# Designing a minibinder against phosphoheptose isomerase

The target is phosphoheptose isomerase from Pseudomonadota.

Target sequence: MDLIKRVTRHFTDSANLKLTLANELSSPIAMAAEKMFQCLLNEGKILACGNGGSAADAQHFAAELLNRFEMERPPLAAIALTTDSSTLTSIANDYHYNEIFSKQVRGLGHSRDVLLAISTSGNSANIIEAVKVAHEREMSVVALTGKGEVKWLSS

Starting binder: MSSSSSSSDDSEERRRIIERAREIAEELVSPIFSDEDASDDEKFLALLLAIFLILAPRVEYESEGELYIEIFDSKGKILVSASLSS

The two are predicted to dock like this:
Amino acid sequence: MDLIKRVTRHFTDSANLKLTLANELSSPIAMAAEKMFQCLLNEGKILACGNGGSAADAQHFAAELLNRFEMERPPLAAIALTTDSSTLTSIANDYHYNEIFSKQVRGLGHSRDVLLAISTSGNSANIIEAVKVAHEREMSVVALTGKGEVKWLSS
Amino acid sequence: MSSSSSSSDDSEERRRIIERAREIAEELVSPIFSDEDASDDEKFLALLLAIFLILAPRVEYESEGELYIEIFDSKGKILVSASLSS
């Protein structure tokens, strides 16, 4: 069944559909959504991480899944790795700031899970380390960056 | 890369972009959520699409107009590497 095409066609059949958003339903965004959809159906969870404004983005993403968006539903499994200050500060103090997300991925991530990694620079060491550990845990990764193909693409 | 900016003007522009993206995403998904013929899977996928439609402009603005999405499968193989910026 091609759920992406059916949903996308519903968006584009609107009489007042904005062309810019119709273009943003392009294959890459739809593929990311489908990857996470399959993860959640298969009893996996989404782990989300980012720095600065992207830490807030990760937190907002997890909140949208756990609460609701436009409809009543059971909560969907998502955790922002950016919010537990005890975890973040103890890892930074006892190990390294580069490991604040990757140690959480190692402890919480399973092969059914997806890592949402957000790095506007594409060079954030703690994000690169999280992606490396996600690969070691055989997790899928969805990465949003301000730069293409940087060091984290090589595992 | 350094940038100099007026923080109040940049913050308000960022807010407007994000709020507009949210309004459009909600407008697009509301018909699907209200559609009695839409399956739970269609509504769930529409929810995830809407969440990404809200997330992507936030990241693009934070990266000064550049946005890429990369998707890796569980074996670390890249499935998608694409620019989403205009």

All structures and binding effects described here are computed, not measured.

## Hydrophobic contacts and the rim

The first candidate changes the binder's leucine 28 to lysine in helix 1 and isoleucine 71 to phenylalanine in strand 1. It is predicted to bind far more weakly than the starting design, which remains the baseline. Originally, Leu28 rests against target Phe11, Leu17 and Leu21, and Ile71 against target Met31, Ala32 and Val142. The mutant cannot be placed reliably on the target. A charge among nonpolar groups or an oversized ring could each be responsible.

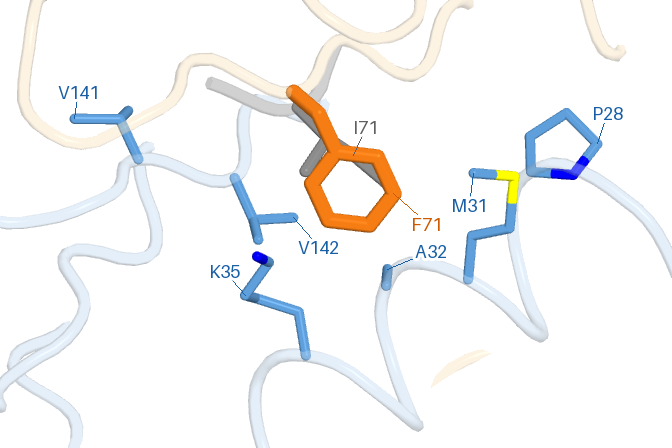
Isoleucine 71 to phenylalanine, with the old side chain in gray, the new one in orange, and target residues including Met31, Ala32 and Val142 in blue. Throughout, dashed lines are the polar contacts of just the one model drawn; the text follows the consensus of the predictions, so the two can differ.

Mutating lysine 43 to glutamine in helix 2 is expected to reduce affinity, so lysine stays. Both side chains touch target Met71. The mutation removes a positive charge, but the contacts do not explain the loss.

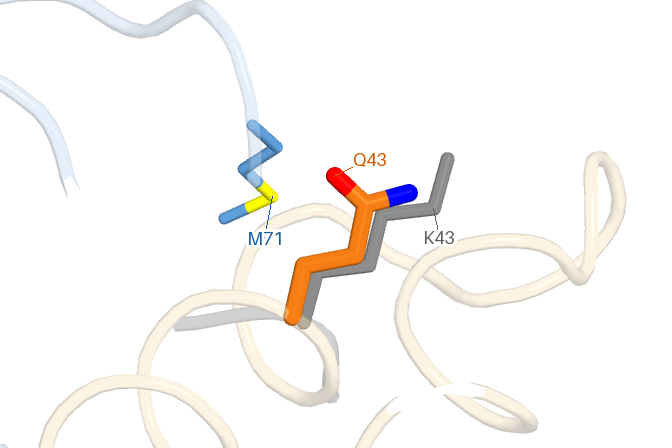
Lysine 43 to glutamine, beside target Met71.

## The paired strand

In strand 1, glutamate 70 to proline is predicted to diminish binding and is set aside. Glu70 hydrogen-bonds to target Trp152 and the backbone of Glu149, and leans on Leu153. Proline gives these up for contact with target Ala143 and Thr145, although the backbone hydrogen bond to Ala143 survives. Its compact ring probably lacks the reach this site favors.

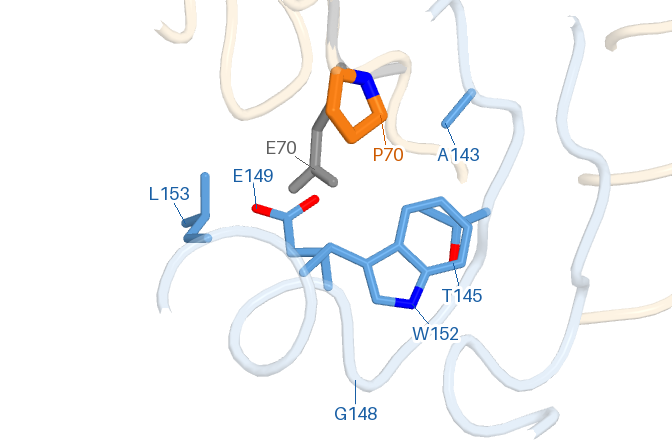
Glutamate 70 to proline, with target Ala143, Thr145, Glu149, Trp152 and Leu153.

At the same position, glutamate 70 to tyrosine is expected to enhance affinity. Tyrosine loses the bond to target Trp152 but preserves the backbone pairing with Ala143, the bond to the Glu149 backbone and the contact with Leu153. It also lies against target Thr145. A long side chain offering both a packing surface and a polar tip seems to suit the site, and Tyr70 joins the baseline.

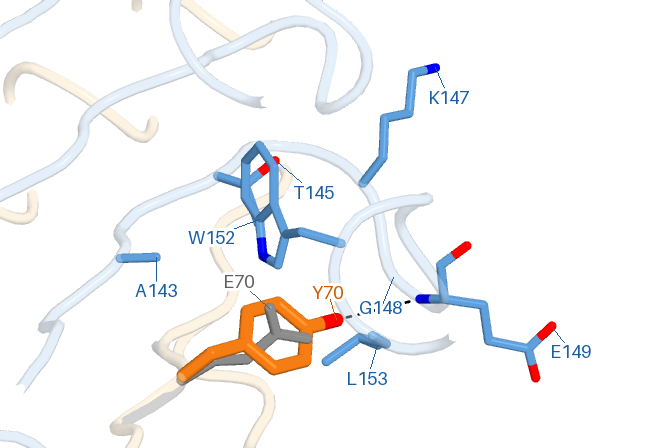
Glutamate 70 to tyrosine, among target Ala143, Thr145, Glu149, Trp152 and Leu153.

## Helix 2 and its neighbors

With leucine 48 to arginine in helix 2, the candidate is predicted to bind more weakly. Leu48 sits against target Ala33 and Phe37. Arginine keeps the Phe37 contact and forms a salt bridge with target Glu34, but leaves Ala33, and the binder shifts on the target. The new charge pair apparently cannot make up for disturbing a hydrophobic fit, so leucine is retained.

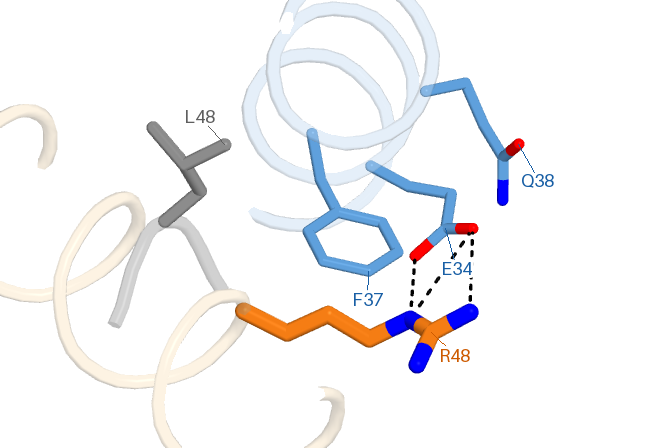
Leucine 48 to arginine near target Glu34, Phe37 and Gln38, with the old binder superimposed on the new pose.

The next candidate combines glutamate 42 to asparagine in helix 2 with tyrosine 68 to histidine in strand 1. The pair is expected to reduce affinity and is dropped. Neutral Asn42 loses the salt bridge that Glu42 makes with target Arg6. His68 keeps the backbone bond to target Thr145, while its packing moves from Gly146 to Thr145. The cost cannot be assigned to either mutation alone.

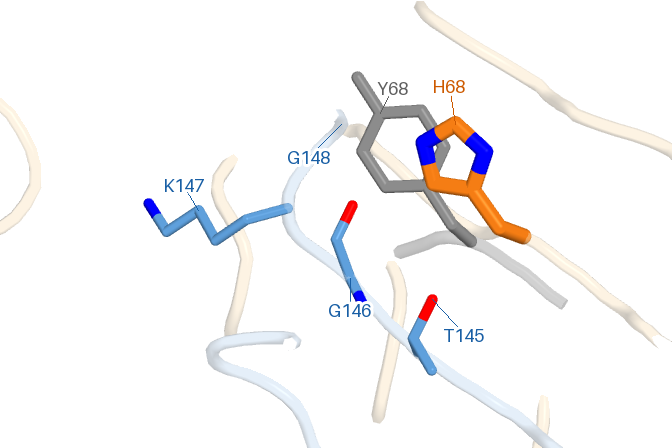
Tyrosine 68 to histidine, alongside target Thr145, Gly146, Lys147 and Gly148.

Changing proline 57 to arginine in helix 2 is predicted to boost binding. Proline has no lasting contact with the target, whereas arginine reaches target Glu24 and forms a salt bridge. Unlike position 48, this site gains a charge pair without surrendering any target packing of its own. Removing a proline may also steady the helix by restoring a backbone hydrogen-bond donor. Arg57 is carried forward.

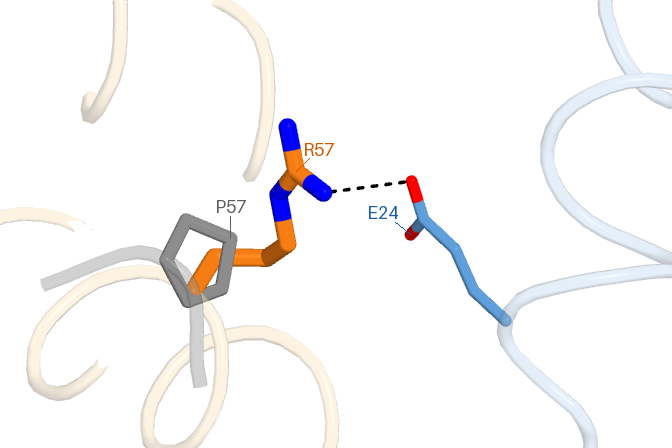
Proline 57 to arginine, with target Glu24.

Leucine 48 to isoleucine leaves predicted affinity about the same. In the current baseline, Leu48 touches target Phe37, Leu40 and Leu65. Isoleucine keeps the first two and trades Leu65 for Ala33 and Met36. This patch appears to accept either shape of aliphatic side chain, and the baseline keeps leucine.

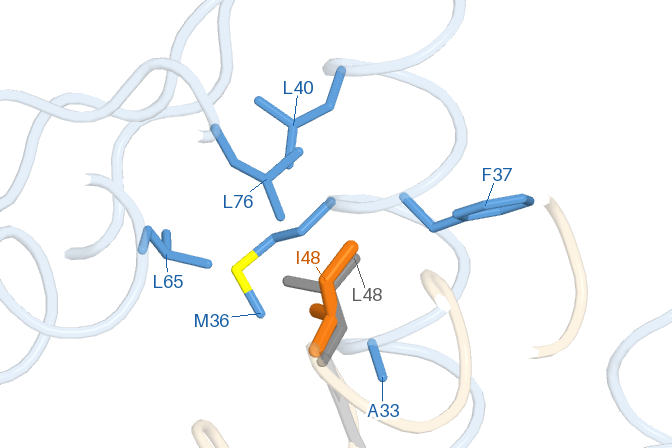
Leucine 48 to isoleucine, surrounded by target Ala33, Met36, Phe37, Leu40 and Leu65.

Two helix 2 mutations together, leucine 47 to glutamate and phenylalanine 52 to lysine, are expected to reduce affinity sharply. Leu47 normally meets target Phe69 and Arg73, while Phe52 fills a pocket lined by target Ile29, Ala32, Met36, Val142 and Leu144. No dependable bound arrangement emerges for the mutant. Burying a lysine in that nonpolar pocket is a plausible cause, though the glutamate may contribute. Neither is kept.

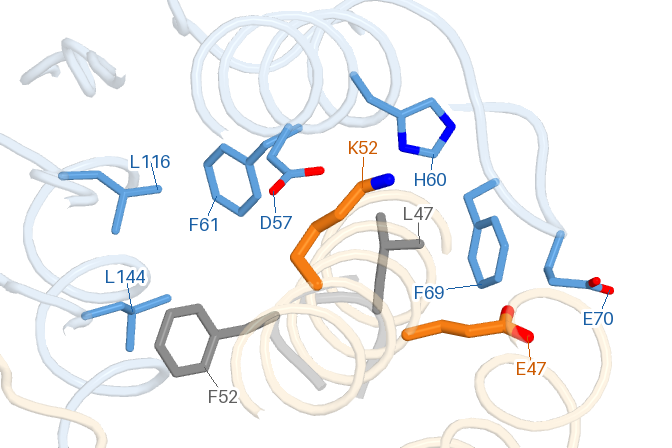
Phenylalanine 52 to lysine and leucine 47 to glutamate, overlaid on the earlier design's pose near target Asp57, Phe61, Phe69 and Leu144.

## The periphery

Glutamate 27 to glutamine in helix 1, paired with glutamate 42 to leucine in helix 2, makes little difference to predicted binding. Glu27 only grazes target Leu17 and Lys18, and Gln27 settles against Leu17. In this baseline Glu42 no longer has a persistent target partner, and leucine finds none either. Little seems to be at stake at these sites, and both glutamates stay.

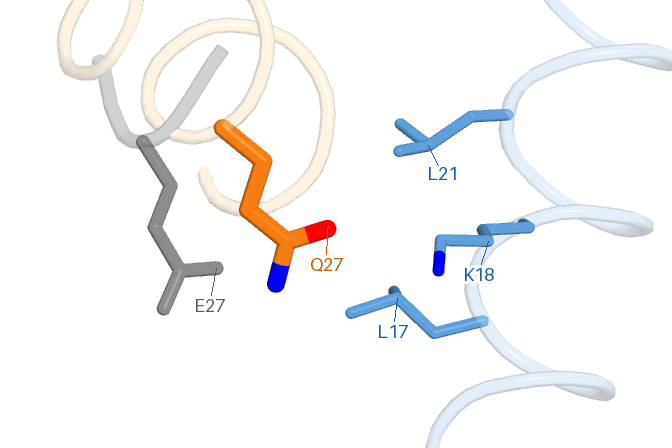
Glutamate 27 to glutamine, near target Leu17, Lys18 and Leu21.

In the loop after strand 1, serine 74 to glycine is expected to leave affinity essentially unchanged. Both residues merely brush target Glu138, Met139 and Ser140, with glycine also approaching His135. Such light contact suggests that the serine side chain contributes little. The baseline stands.

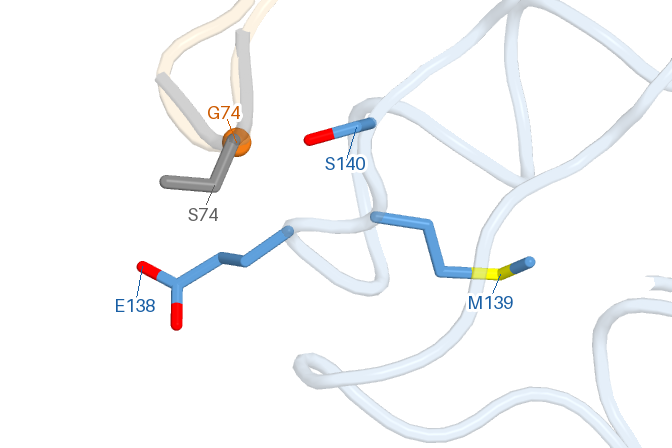
Serine 74 to glycine, next to target Glu138, Met139 and Ser140.

## The central pocket and its polar surroundings

A candidate with phenylalanine 52 to tyrosine and tyrosine 70 to arginine is predicted to bind much more weakly. The binder shifts, and Tyr52 leaves most of the pocket to lie by target Ile29 and Ala30 and hydrogen-bond to Glu24. Arg70 keeps the backbone pairing with target Ala143 and bonds to Thr145, but loses tyrosine's contacts with Gly148. With two sites disturbed at once, their shares of the loss are unclear. Both mutations are discarded.

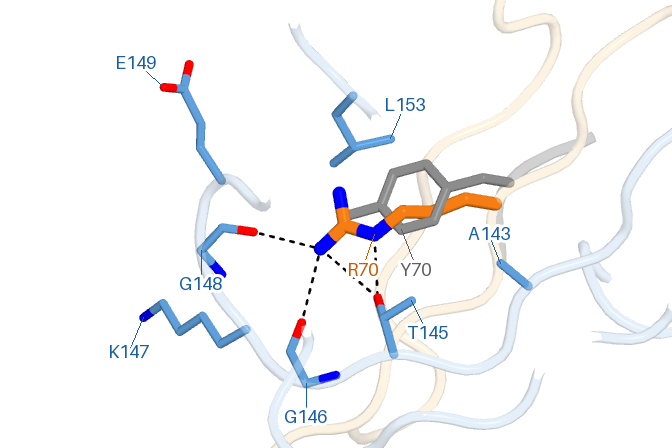
Tyrosine 70 to arginine, with target Ala143, Thr145, Gly148 and Leu153.

In helix 1, proline 31 to glutamate is expected to enhance affinity. Proline has no regular partner on the target, but glutamate forms a salt bridge with target Lys18. Binder Glu27 also pairs with that lysine, and binder Ile24 gains contact with target Thr20. As at position 57, the benefit may combine a complementary charge with a more regular helix. Glu31 enters the baseline.

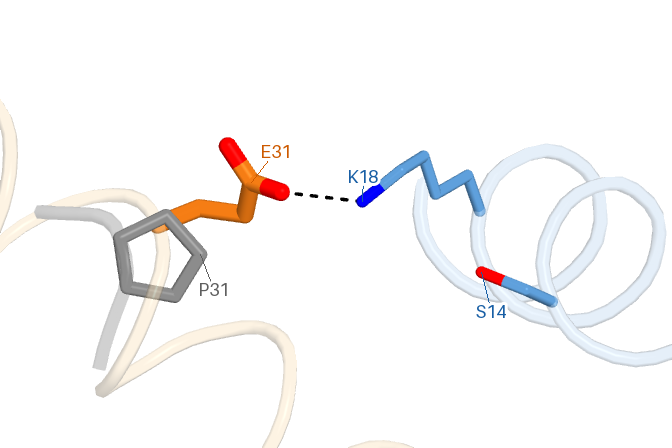
Proline 31 to glutamate, near target Ser14 and Lys18.

Combining phenylalanine 52 to tyrosine with arginine 57 to glycine is predicted to diminish binding greatly. Here Tyr52 stays in the pocket, though without the contact that Phe52 now makes with target Phe61. Glycine forfeits the salt bridge to target Glu24 and may loosen the helix. The bridge from binder Glu31 to target Lys18 also disappears. The baseline is unchanged.

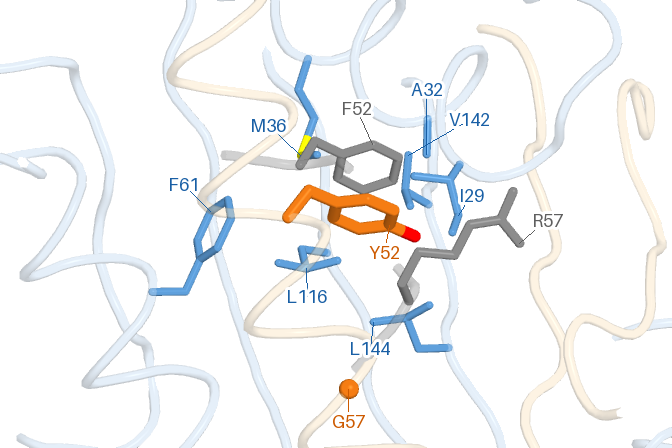
Phenylalanine 52 to tyrosine and arginine 57 to glycine, with target Ile29, Met36, Phe61, Val142 and Leu144.

On its own, phenylalanine 52 to tyrosine is expected to reduce affinity. The binder shifts as Tyr52 abandons target Ala32, Met36, Phe61, Val142 and Leu144 and hydrogen-bonds to Glu24. A hydroxyl is probably costly in this nonpolar pocket, whether the ring stays buried or moves out. The loss is smaller than for the preceding pair, suggesting that Gly57 adds a penalty there. Phe52 stays.

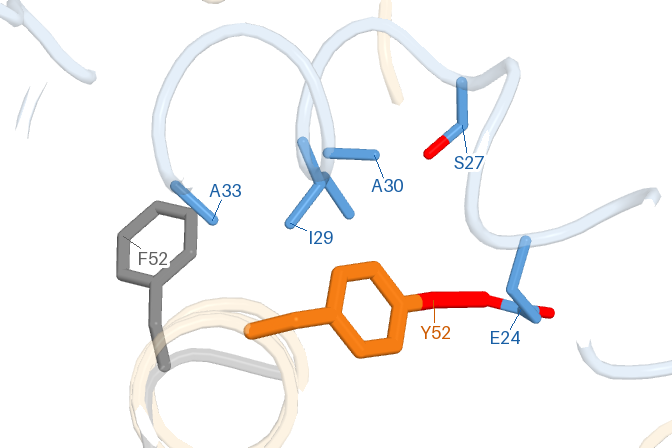
Phenylalanine 52 to tyrosine near target Glu24, Ile29 and Ala30, with the old binder superimposed on the new pose.

With isoleucine 18 to leucine in helix 1 and leucine 47 to tyrosine in helix 2, the candidate is predicted to bind more tightly. Residue 18 makes no sustained target contact in either form. Leu47 lies against target Phe69 and Arg73, whereas Tyr47 rests on target Glu64 and Arg68, hydrogen-bonding to both side chains and to the Glu64 backbone. These polar partners make Tyr47 the likelier source of the gain, although neither mutation is tested alone. Both are adopted.

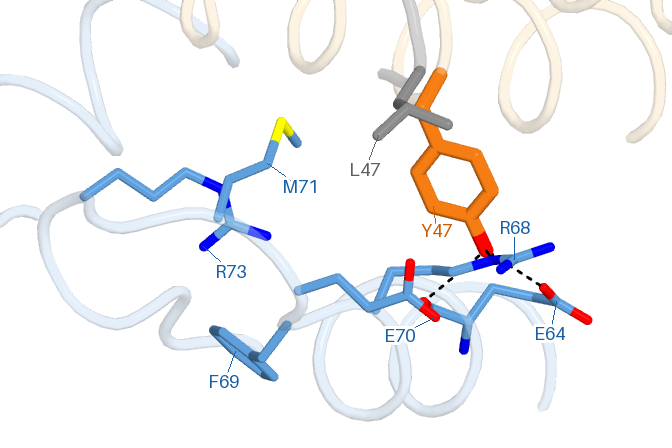
Leucine 47 to tyrosine, among target Glu64, Arg68, Phe69 and Arg73.

## The whole interface

The best design carries Leu18, Glu31, Tyr47, Arg57 and Tyr70. It is predicted to bind far more tightly than the starting binder, and its interface is modelled with confidence.

Final binder: MSSSSSSSDDSEERRRILERAREIAEELVSEIFSDEDASDDEKFLAYLLAIFLILARRVEYESEGELYIYIFDSKGKILVSASLSS

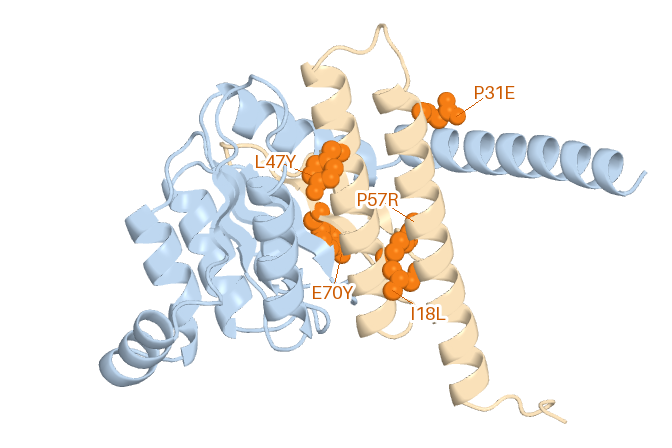
The final complex, with the target in pale blue, the binder in pale orange and the side chains that differ from the start as orange spheres.

The predictions favor a hydrophobic center on binder helix 2. Phenylalanine suits position 52, in the pocket around target Met36 and Val142, and either leucine or isoleucine suits position 48, beside target Phe37. Binder Phe44, Leu49, Ile51 and Leu55 extend this face in the model, though they are never varied.

Binder strand 1 pairs with the target backbone through Tyr68, Tyr70 and Phe72. At position 70, the favored side chain is tyrosine, which can both pack and hydrogen-bond. At the rim, the predictions favor complementary charges in place of helix prolines: Glu31 facing target Lys18, and Arg57 facing target Glu24. They also prefer lysine to glutamine at binder position 43, and probably favor Tyr47 against target Glu64 and Arg68.

The binder changes to avoid, by these predictions, are a polar group at position 52, arginine at 48 and proline at 70. Replacing Leu28, Tyr68 or Ile71 calls for caution, although that evidence comes only from paired mutations. Overall, new salt bridges and hydrogen bonds are expected to enhance affinity most readily when they leave the hydrophobic center in place.